Side-chain swaps in a minibinder against a Fur family zinc uptake regulator

A tyrosine stands out on one helix of the target, a Fur family zinc uptake regulator from Actinomycetes. Leucine, alanine and arginine lie near it on that helix, and an acidic stretch follows further along the chain.

Target sequence: MAARMTRQRTAVVEALDELADFRSAQQLHETLRARGESVGLATVYRALQALAEASEVDVLRAEDGESLYRRCARREHHHHLVCRACGRTVEIDGPTVEAWASKVAAAQGFDDIEHTVELWGTCADCRASSAR

Starting sequence of the two-helix, 70-residue binder: SEELEAQIRIFRRLLRRKQRAMQEIDRLIDATDDEEDEEALEREFDEAMEEMEAIRKIRRRLKRRLRRQQ

In silico complex, binder last:
């Protein structure tokens, strides 16, 4: 019933709160299992879908179609720089991007806009590994 | 190289097909009231997700090779 999904949802949220980076369902499942949780991958996936539908997690779609999840930031409209090799994520504080988006929307007659900005690159650790 | 780019596109297409199959399994899980049947479907879902991850790893390797050739 709903109580089982609520407990499983809570476990997923707690794991996400402890991880700063965006994670796939597989990565979260591996983390939970390493901590001794006996949760199935389907269960993690379905909990993440429910959390995304409830707007409790941020969702990014990687270029290969994989969905990555993170706990919704309490700060409004922060955006992310993501390593395509390892998933390392850095929060971008971009008031210039916010101002630009608002200006463009106003010029085109749009109101109440939403936007996301994701930058994909390779972090220093991954670049150092490639240079070896 | 055009060969690597073509392979990367083929695997993306395969991932989309697998994603749709996985979503079908997820819908069947939602429709099932029998706990034993639900557990069987959850195992099928887990297997499908593992297959998709294997394909993603191959695709990421191909993309790294393409970048190094450029």
């Amino acid at each position: 019933m709903a109580a089982r999904m609520t407990r499983q949802r809570t476990a997923v949220v707690e794991a996400l709160d402890e991880l700063a980076d965006f994670r796939s369902a597989q990565q979260l499942h591996e983390t939970l299992r390493a901590r001794g949780e006996s949760v199935g991958l389907a269960t993690v996936y379905r909990a993440l879908q429910a959390l995304a539908e409830a707007s409790e997690v941020d969702v990014l779609r990687a270029e290969d179609g994989e969905s990555l999840y993170r706990r919704c930031a309490r700060r409004e409209h922060h955006h992310h720089l993501v390593c395509r090799a390892c998933g390392r994520t850095v929060e971008i504080d971009g008031p210039t991007v916010e101002a630009w988006a608002s200006k463009v929307a106003a010029a085109q007659g749009f109101d109440d806009i939403e936007h996301t900005v994701e930058l994909w690159g390779t972090c220093a650790d991954c670049r150092a590994s490639s240079a070896r | 190289s055009e060969e690597l780019e073509a392979q990367i596109r083929i695997f993306r297409r395969l991932l989309r097909r697998k994603q749709r199959a996985m979503q079908e399994i997820d819908r069947l899980i939602d429709a099932t009231d029998d706990e034993e049947d639900e557990e069987a479907l959850e195992r099928e879902f887990d297997e499908a997700m593992e297959e998709m991850e294997a394909i993603r790893k191959i695709r990421r390797r191909l993309k790294r090779r393409l970048r190094r050739q450029q």

All structures and outcomes described here were predicted by a model, and none was measured. Each mutant was compared with the parent sequence, the best design up to that point, and its swaps were carried forward only where stated.

The first mutant changed binder glutamate 38 to aspartate, arginine 56 to asparagine and arginine 60 to tryptophan, all in the second helix. The old residues had no assignable contacts, because the starting binder could not be placed reliably on the target. The combination was predicted to be damaging. Its placement was also uncertain, and no single swap could be blamed.

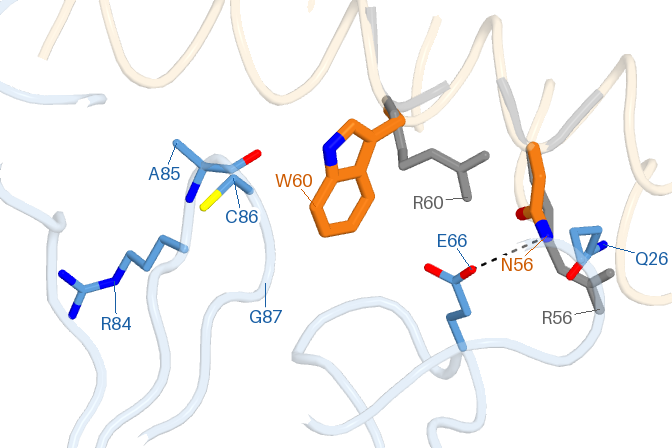
Arginine 60 to tryptophan and arginine 56 to asparagine (old side chains gray, new orange), with the old binder overlaid on the new pose near target Gln26, Glu66 and Arg84 (blue). In every panel, a dashed line is a polar contact in that particular model; the description keeps to bonds found in a majority of the models.

Glutamate 42 to leucine removed a second-helix charge with no known partner. Computed binding stayed about level. The leucine only grazed target Ala42, probably too lightly to matter.

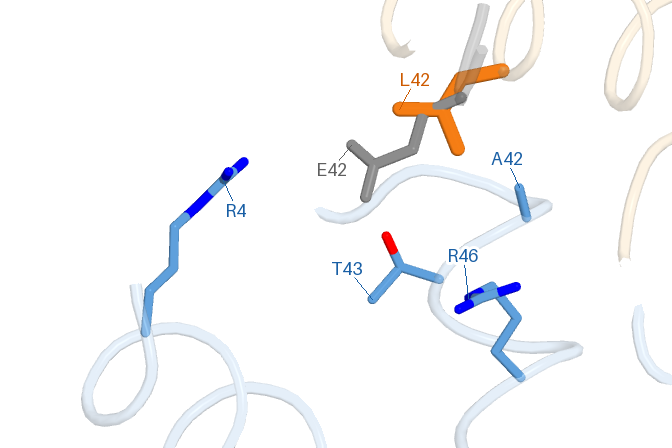
Glutamate 42 to leucine, with target Arg4, Ala42, Thr43 and Arg46.

Arginine 56 to aspartate reversed a charge on the same binder helix. Computed binding went down, and no dependable pose emerged to show why.

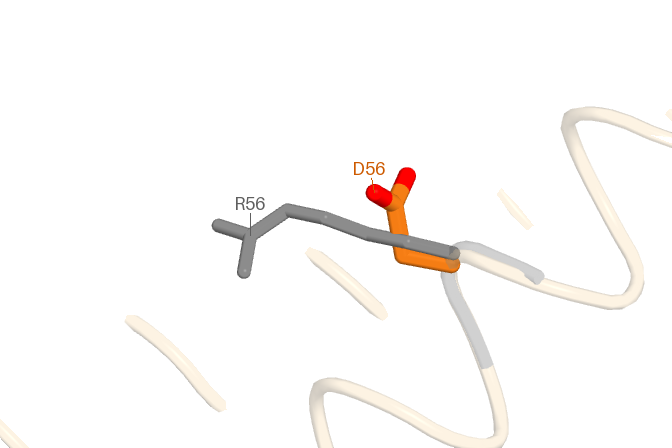
Arginine 56 to aspartate, with the old binder overlaid on the new pose and no target residue near enough to draw.

Phenylalanine 45 to tyrosine added a hydroxyl to a second-helix ring whose contacts were undefined. The swap was expected to hurt, though the mutant's docking was too uncertain to interpret.

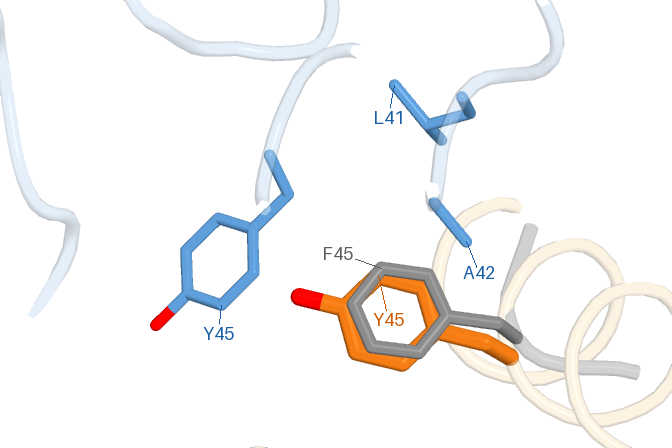
Binder phenylalanine 45 to tyrosine, with target Leu41, Ala42 and Tyr45.

Binder arginine 56 to asparagine was then tried alone. This mutant was predicted to bind more weakly. It had no settled pose, but a neutral side chain had now fared poorly alongside an acidic one, suggesting that arginine's charge or reach mattered.

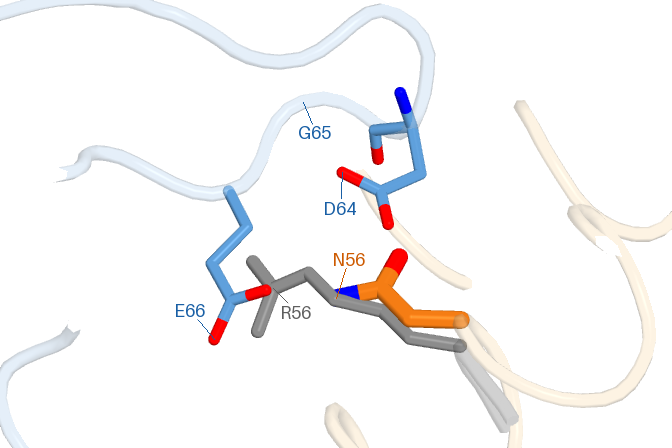
Arginine 56 to asparagine, with target Asp64, Gly65 and Glu66.

Aspartate 46 to tyrosine exchanged a small acid on the second helix for an aromatic ring. It was predicted to be damaging, with no trustworthy contacts before or after to explain the loss.

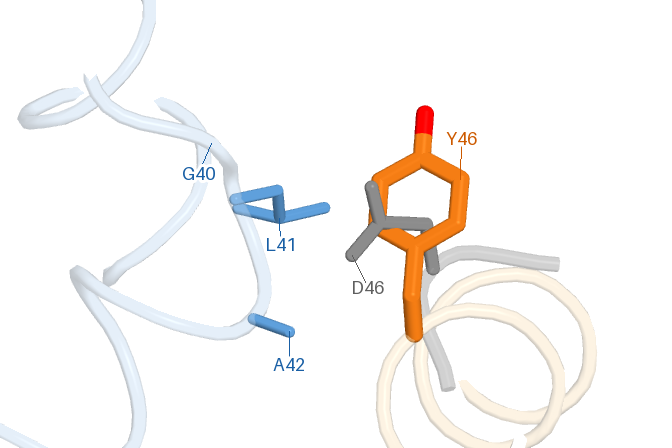
Aspartate 46 to tyrosine, with target Gly40, Leu41 and Ala42.

Methionine 22 to tyrosine, in the binder's first helix, came with phenylalanine 45 to tyrosine and arginine 68 to methionine in the second. Computed binding fell, and the pose stayed unresolved. The swap at position 45 may have contributed, having been unfavorable alone.

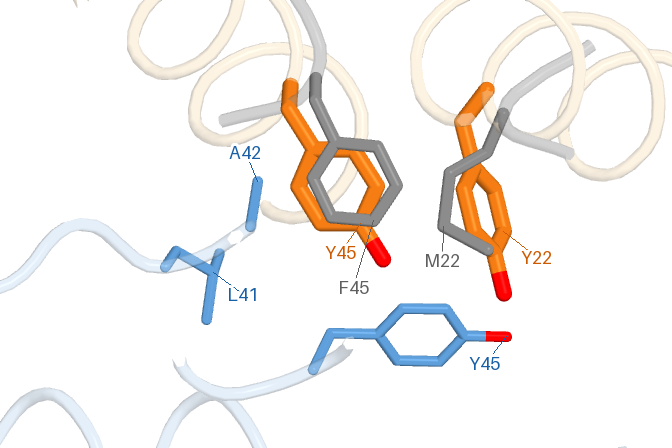
Phenylalanine 45 to tyrosine and methionine 22 to tyrosine, with target Leu41, Ala42 and Tyr45.

Glutamate 38 to leucine made an early position in the second helix nonpolar. It was predicted to be tolerated, bringing neither a gain nor a reliable placement.

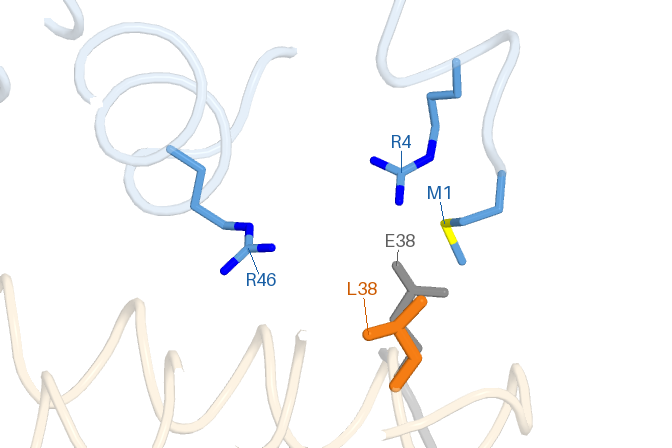
Glutamate 38 to leucine, with target Met1, Arg4 and Arg46.

Arginine 56 to methionine, arginine 59 to methionine and arginine 60 to leucine neutralized a basic patch on the binder. Together they were expected to hurt. Contacts remained unknown, but the lost charge may have reduced attraction to the target's acidic stretch.

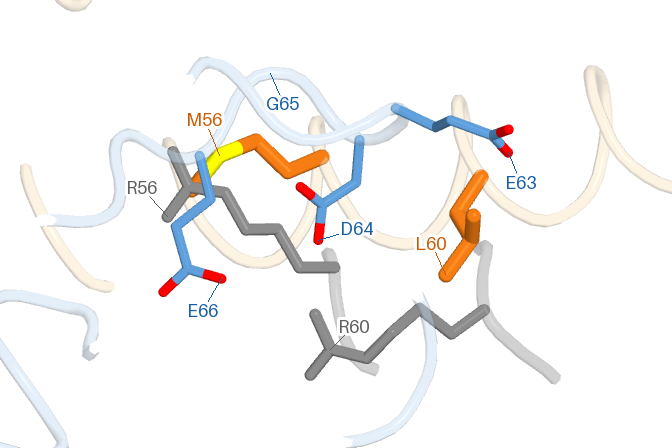
Arginine 56 to methionine and arginine 60 to leucine, with target Glu63 through Glu66.

Arginine 12 to methionine altered a first-helix residue with no established partner. It was predicted to be advantageous, and the mutant became the parent sequence. The binder now had a defined pose, with Met12 against target Asp64. Methionine cannot pair with that acid's charge, so the benefit may have come from packing or from easing repulsion within an arginine-rich helix.

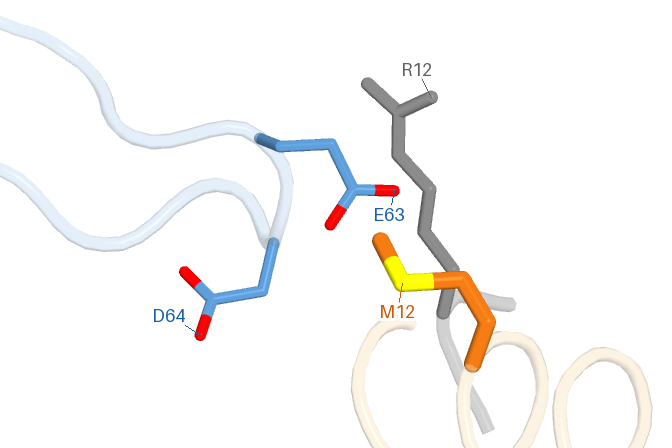
Arginine 12 to methionine, with target Glu63 and Asp64.

Arginine 56 to histidine replaced a binder residue that now lay against target Asp64 and Glu66 and formed salt bridges with both. Computed binding dropped sharply, and the defined pose was lost. Histidine is shorter and mostly uncharged, so, like every other replacement tried here, it probably could not bridge these acids.

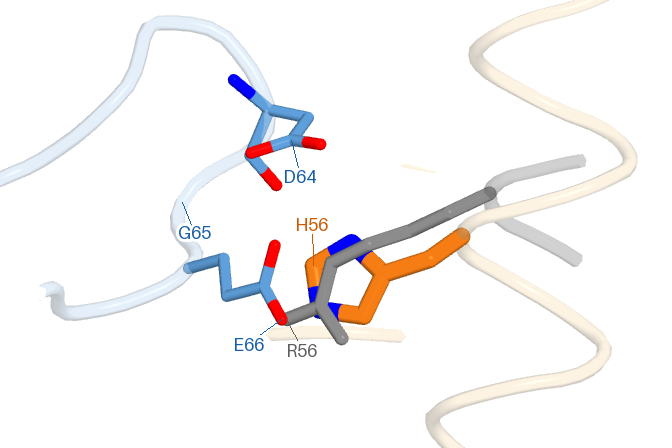
Arginine 56 to histidine, with target Asp64, Gly65 and Glu66.

Aspartate 26 to valine changed a first-helix residue that touched target Tyr45 and formed a salt bridge with target Arg46. The mutant was predicted to bind more tightly, and the swap was kept. Valine gave up the salt bridge but still rested on the tyrosine, whose ring plausibly preferred a nonpolar neighbor to a carboxylate.

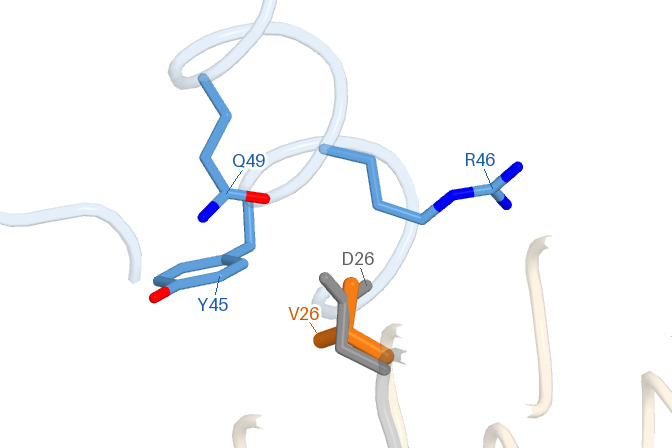
Aspartate 26 to valine, with target Tyr45, Arg46 and Gln49.

Binder phenylalanine 45 to tyrosine recurred in this background, where the phenylalanine nestled among target Leu41, Ala42 and Tyr45. It was predicted to be severely damaging, and the binder could no longer be placed with confidence. Burying a hydroxyl in this largely nonpolar patch was the likely cost, consistent with both earlier mutants carrying the swap.

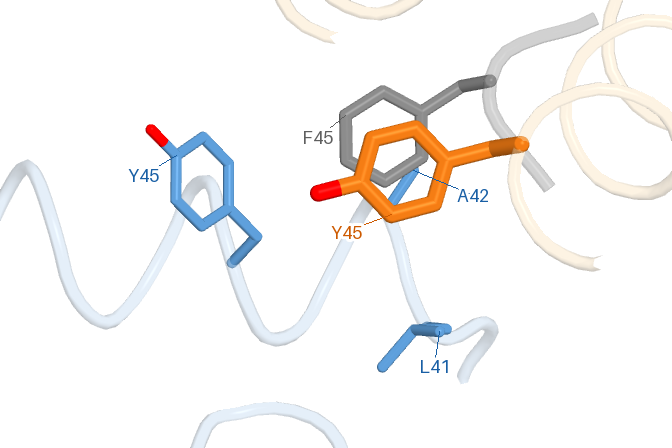
Binder phenylalanine 45 to tyrosine, beside target Leu41, Ala42 and Tyr45.

Glutamate 35 to isoleucine, near the start of the second helix, replaced a residue that just brushed target Met1. Computed binding was essentially unchanged. The isoleucine made no lasting contact, suggesting a peripheral position.

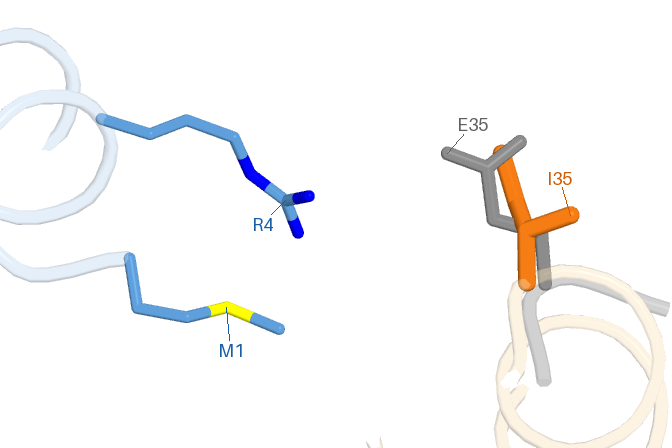
Glutamate 35 to isoleucine, with target Met1 and Arg4.

The next mutant combined glutamine 7 to methionine and isoleucine 29 to leucine in the first helix with arginine 59 to phenylalanine in the second. The glutamine had no stable target contact, the isoleucine leaned on target Arg46, and the arginine formed a salt bridge with target Glu63. The set was expected to help, and all three entered the parent sequence. Binder Met7 remained free of the target, Leu29 kept the contact with target Arg46, and Phe59 lay across target Glu63 and Asp64.

Elsewhere, binder Leu15 met target Asp64, binder Lys63 met target Glu63, and binder Glu38 gained a salt bridge with target Arg4, while binder Arg56 lost its bridge to target Asp64. Broader packing over the acidic loop may have outweighed the lost charge pairs, although no swap was tested separately.

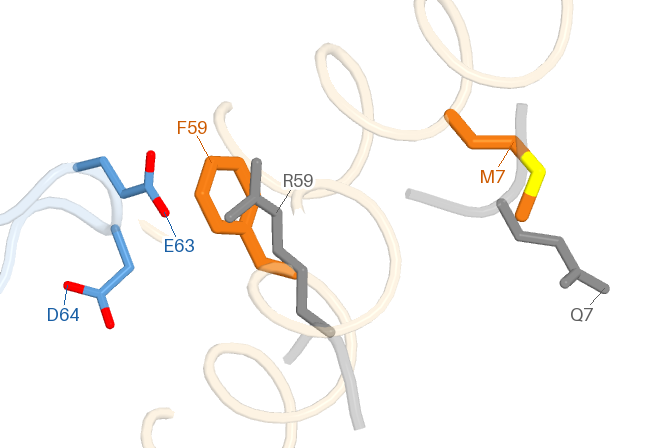
Arginine 59 to phenylalanine and glutamine 7 to methionine, with target Glu63 and Asp64.

Alanine 48 to valine enlarged a second-helix residue that had no persistent contact with the target. Computed binding went up, and the swap was retained. Valine found no target partner either, so contacts did not explain the gain; better packing between the binder's helices was one possibility.

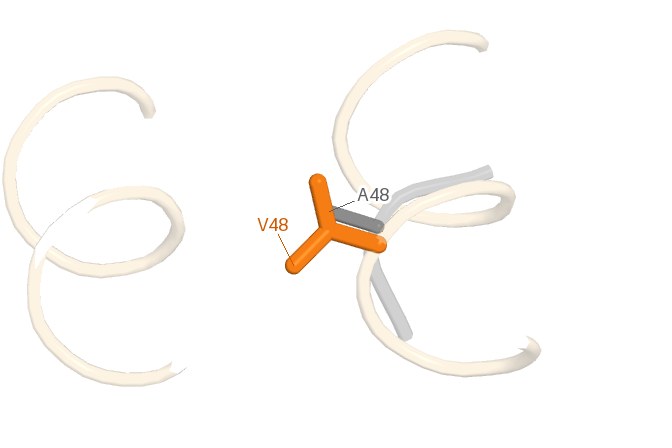
Alanine 48 to valine, with no target residue close enough to draw.

Glutamate 53 to leucine removed a second-helix acid that sat near the like charge of target Glu66. The mutant was predicted to bind more weakly. Leucine touched target Gln26, and binder Gln23 gained hydrogen bonds to target Tyr45 and Gln49. These seemingly favorable changes left the loss unexplained.

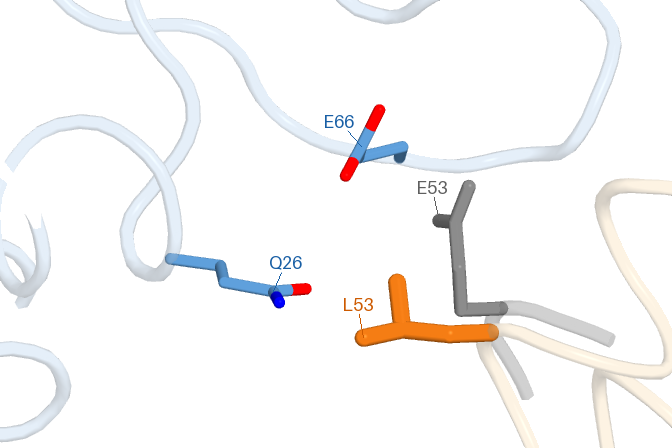
Glutamate 53 to leucine, with target Gln26 and Glu66.

Methionine 22 to phenylalanine, glutamate 38 to arginine and methionine 49 to isoleucine were made together. In the parent sequence, Met22 rested on target Tyr45, Glu38 paired with target Arg4, and Met49, in the second helix, touched target Gln26 and Leu41. The combination was predicted to be strongly damaging. The phenylalanine still met target Tyr45 and the isoleucine met target Leu41 and Tyr45, but the new arginine had no steady partner. Binder Val26 lost its packing against target Tyr45 and Arg46, while binder Gln19 gained a hydrogen bond to the backbone of target Gly65. The broken salt bridge and crowding around the tyrosine were plausible causes that could not be separated.

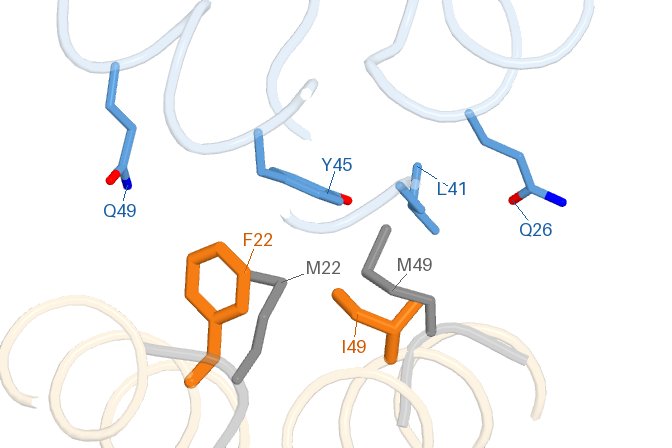
Methionine 49 to isoleucine and methionine 22 to phenylalanine, with target Gln26, Leu41, Tyr45 and Gln49.

The best design carried glutamine 7 to methionine, arginine 12 to methionine, aspartate 26 to valine, isoleucine 29 to leucine, alanine 48 to valine and arginine 59 to phenylalanine. It was predicted to bind far more tightly than the start, through a confidently modelled interface.

Final sequence: SEELEAMIRIFMRLLRRKQRAMQEIVRLLDATDDEEDEEALEREFDEVMEEMEAIRKIFRRLKRRLRRQQ

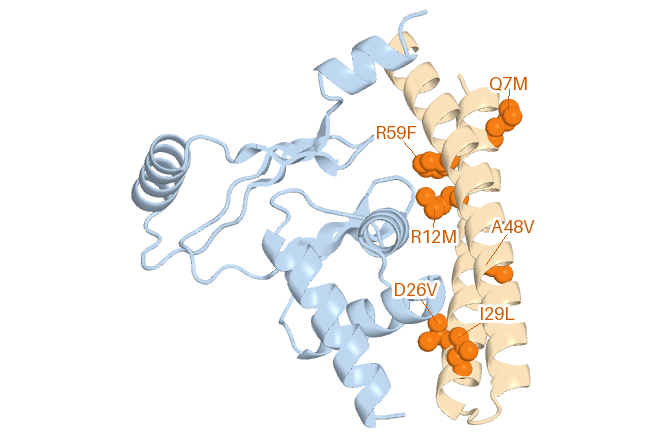
The final complex, with the target pale blue, the binder pale orange and side chains differing from the start as orange spheres.

The predictions favored a nonpolar cluster around target Leu41, Ala42 and Tyr45, built from binder Phe45, Met22, Met49 and a small hydrophobic residue, valine, at position 26. At its edge, binder Leu29 packed against target Arg46, and binder Asp30 and Glu38 paired with target Arg46 and Arg4, respectively. Along the target's acidic stretch of Glu63, Asp64 and Glu66, they favored long basic side chains, with the clearest evidence for binder Arg56. Binder Arg60 and Arg67 added salt bridges there, and Met12, Phe59 and Lys63 supplied packing, while valine was preferred to alanine at position 48, off the interface. The predictions argued against replacing binder Arg56, placing tyrosine at binder position 45 or 46, introducing leucine at 53, or reshaping both methionines of the cluster while reversing the charge at 38.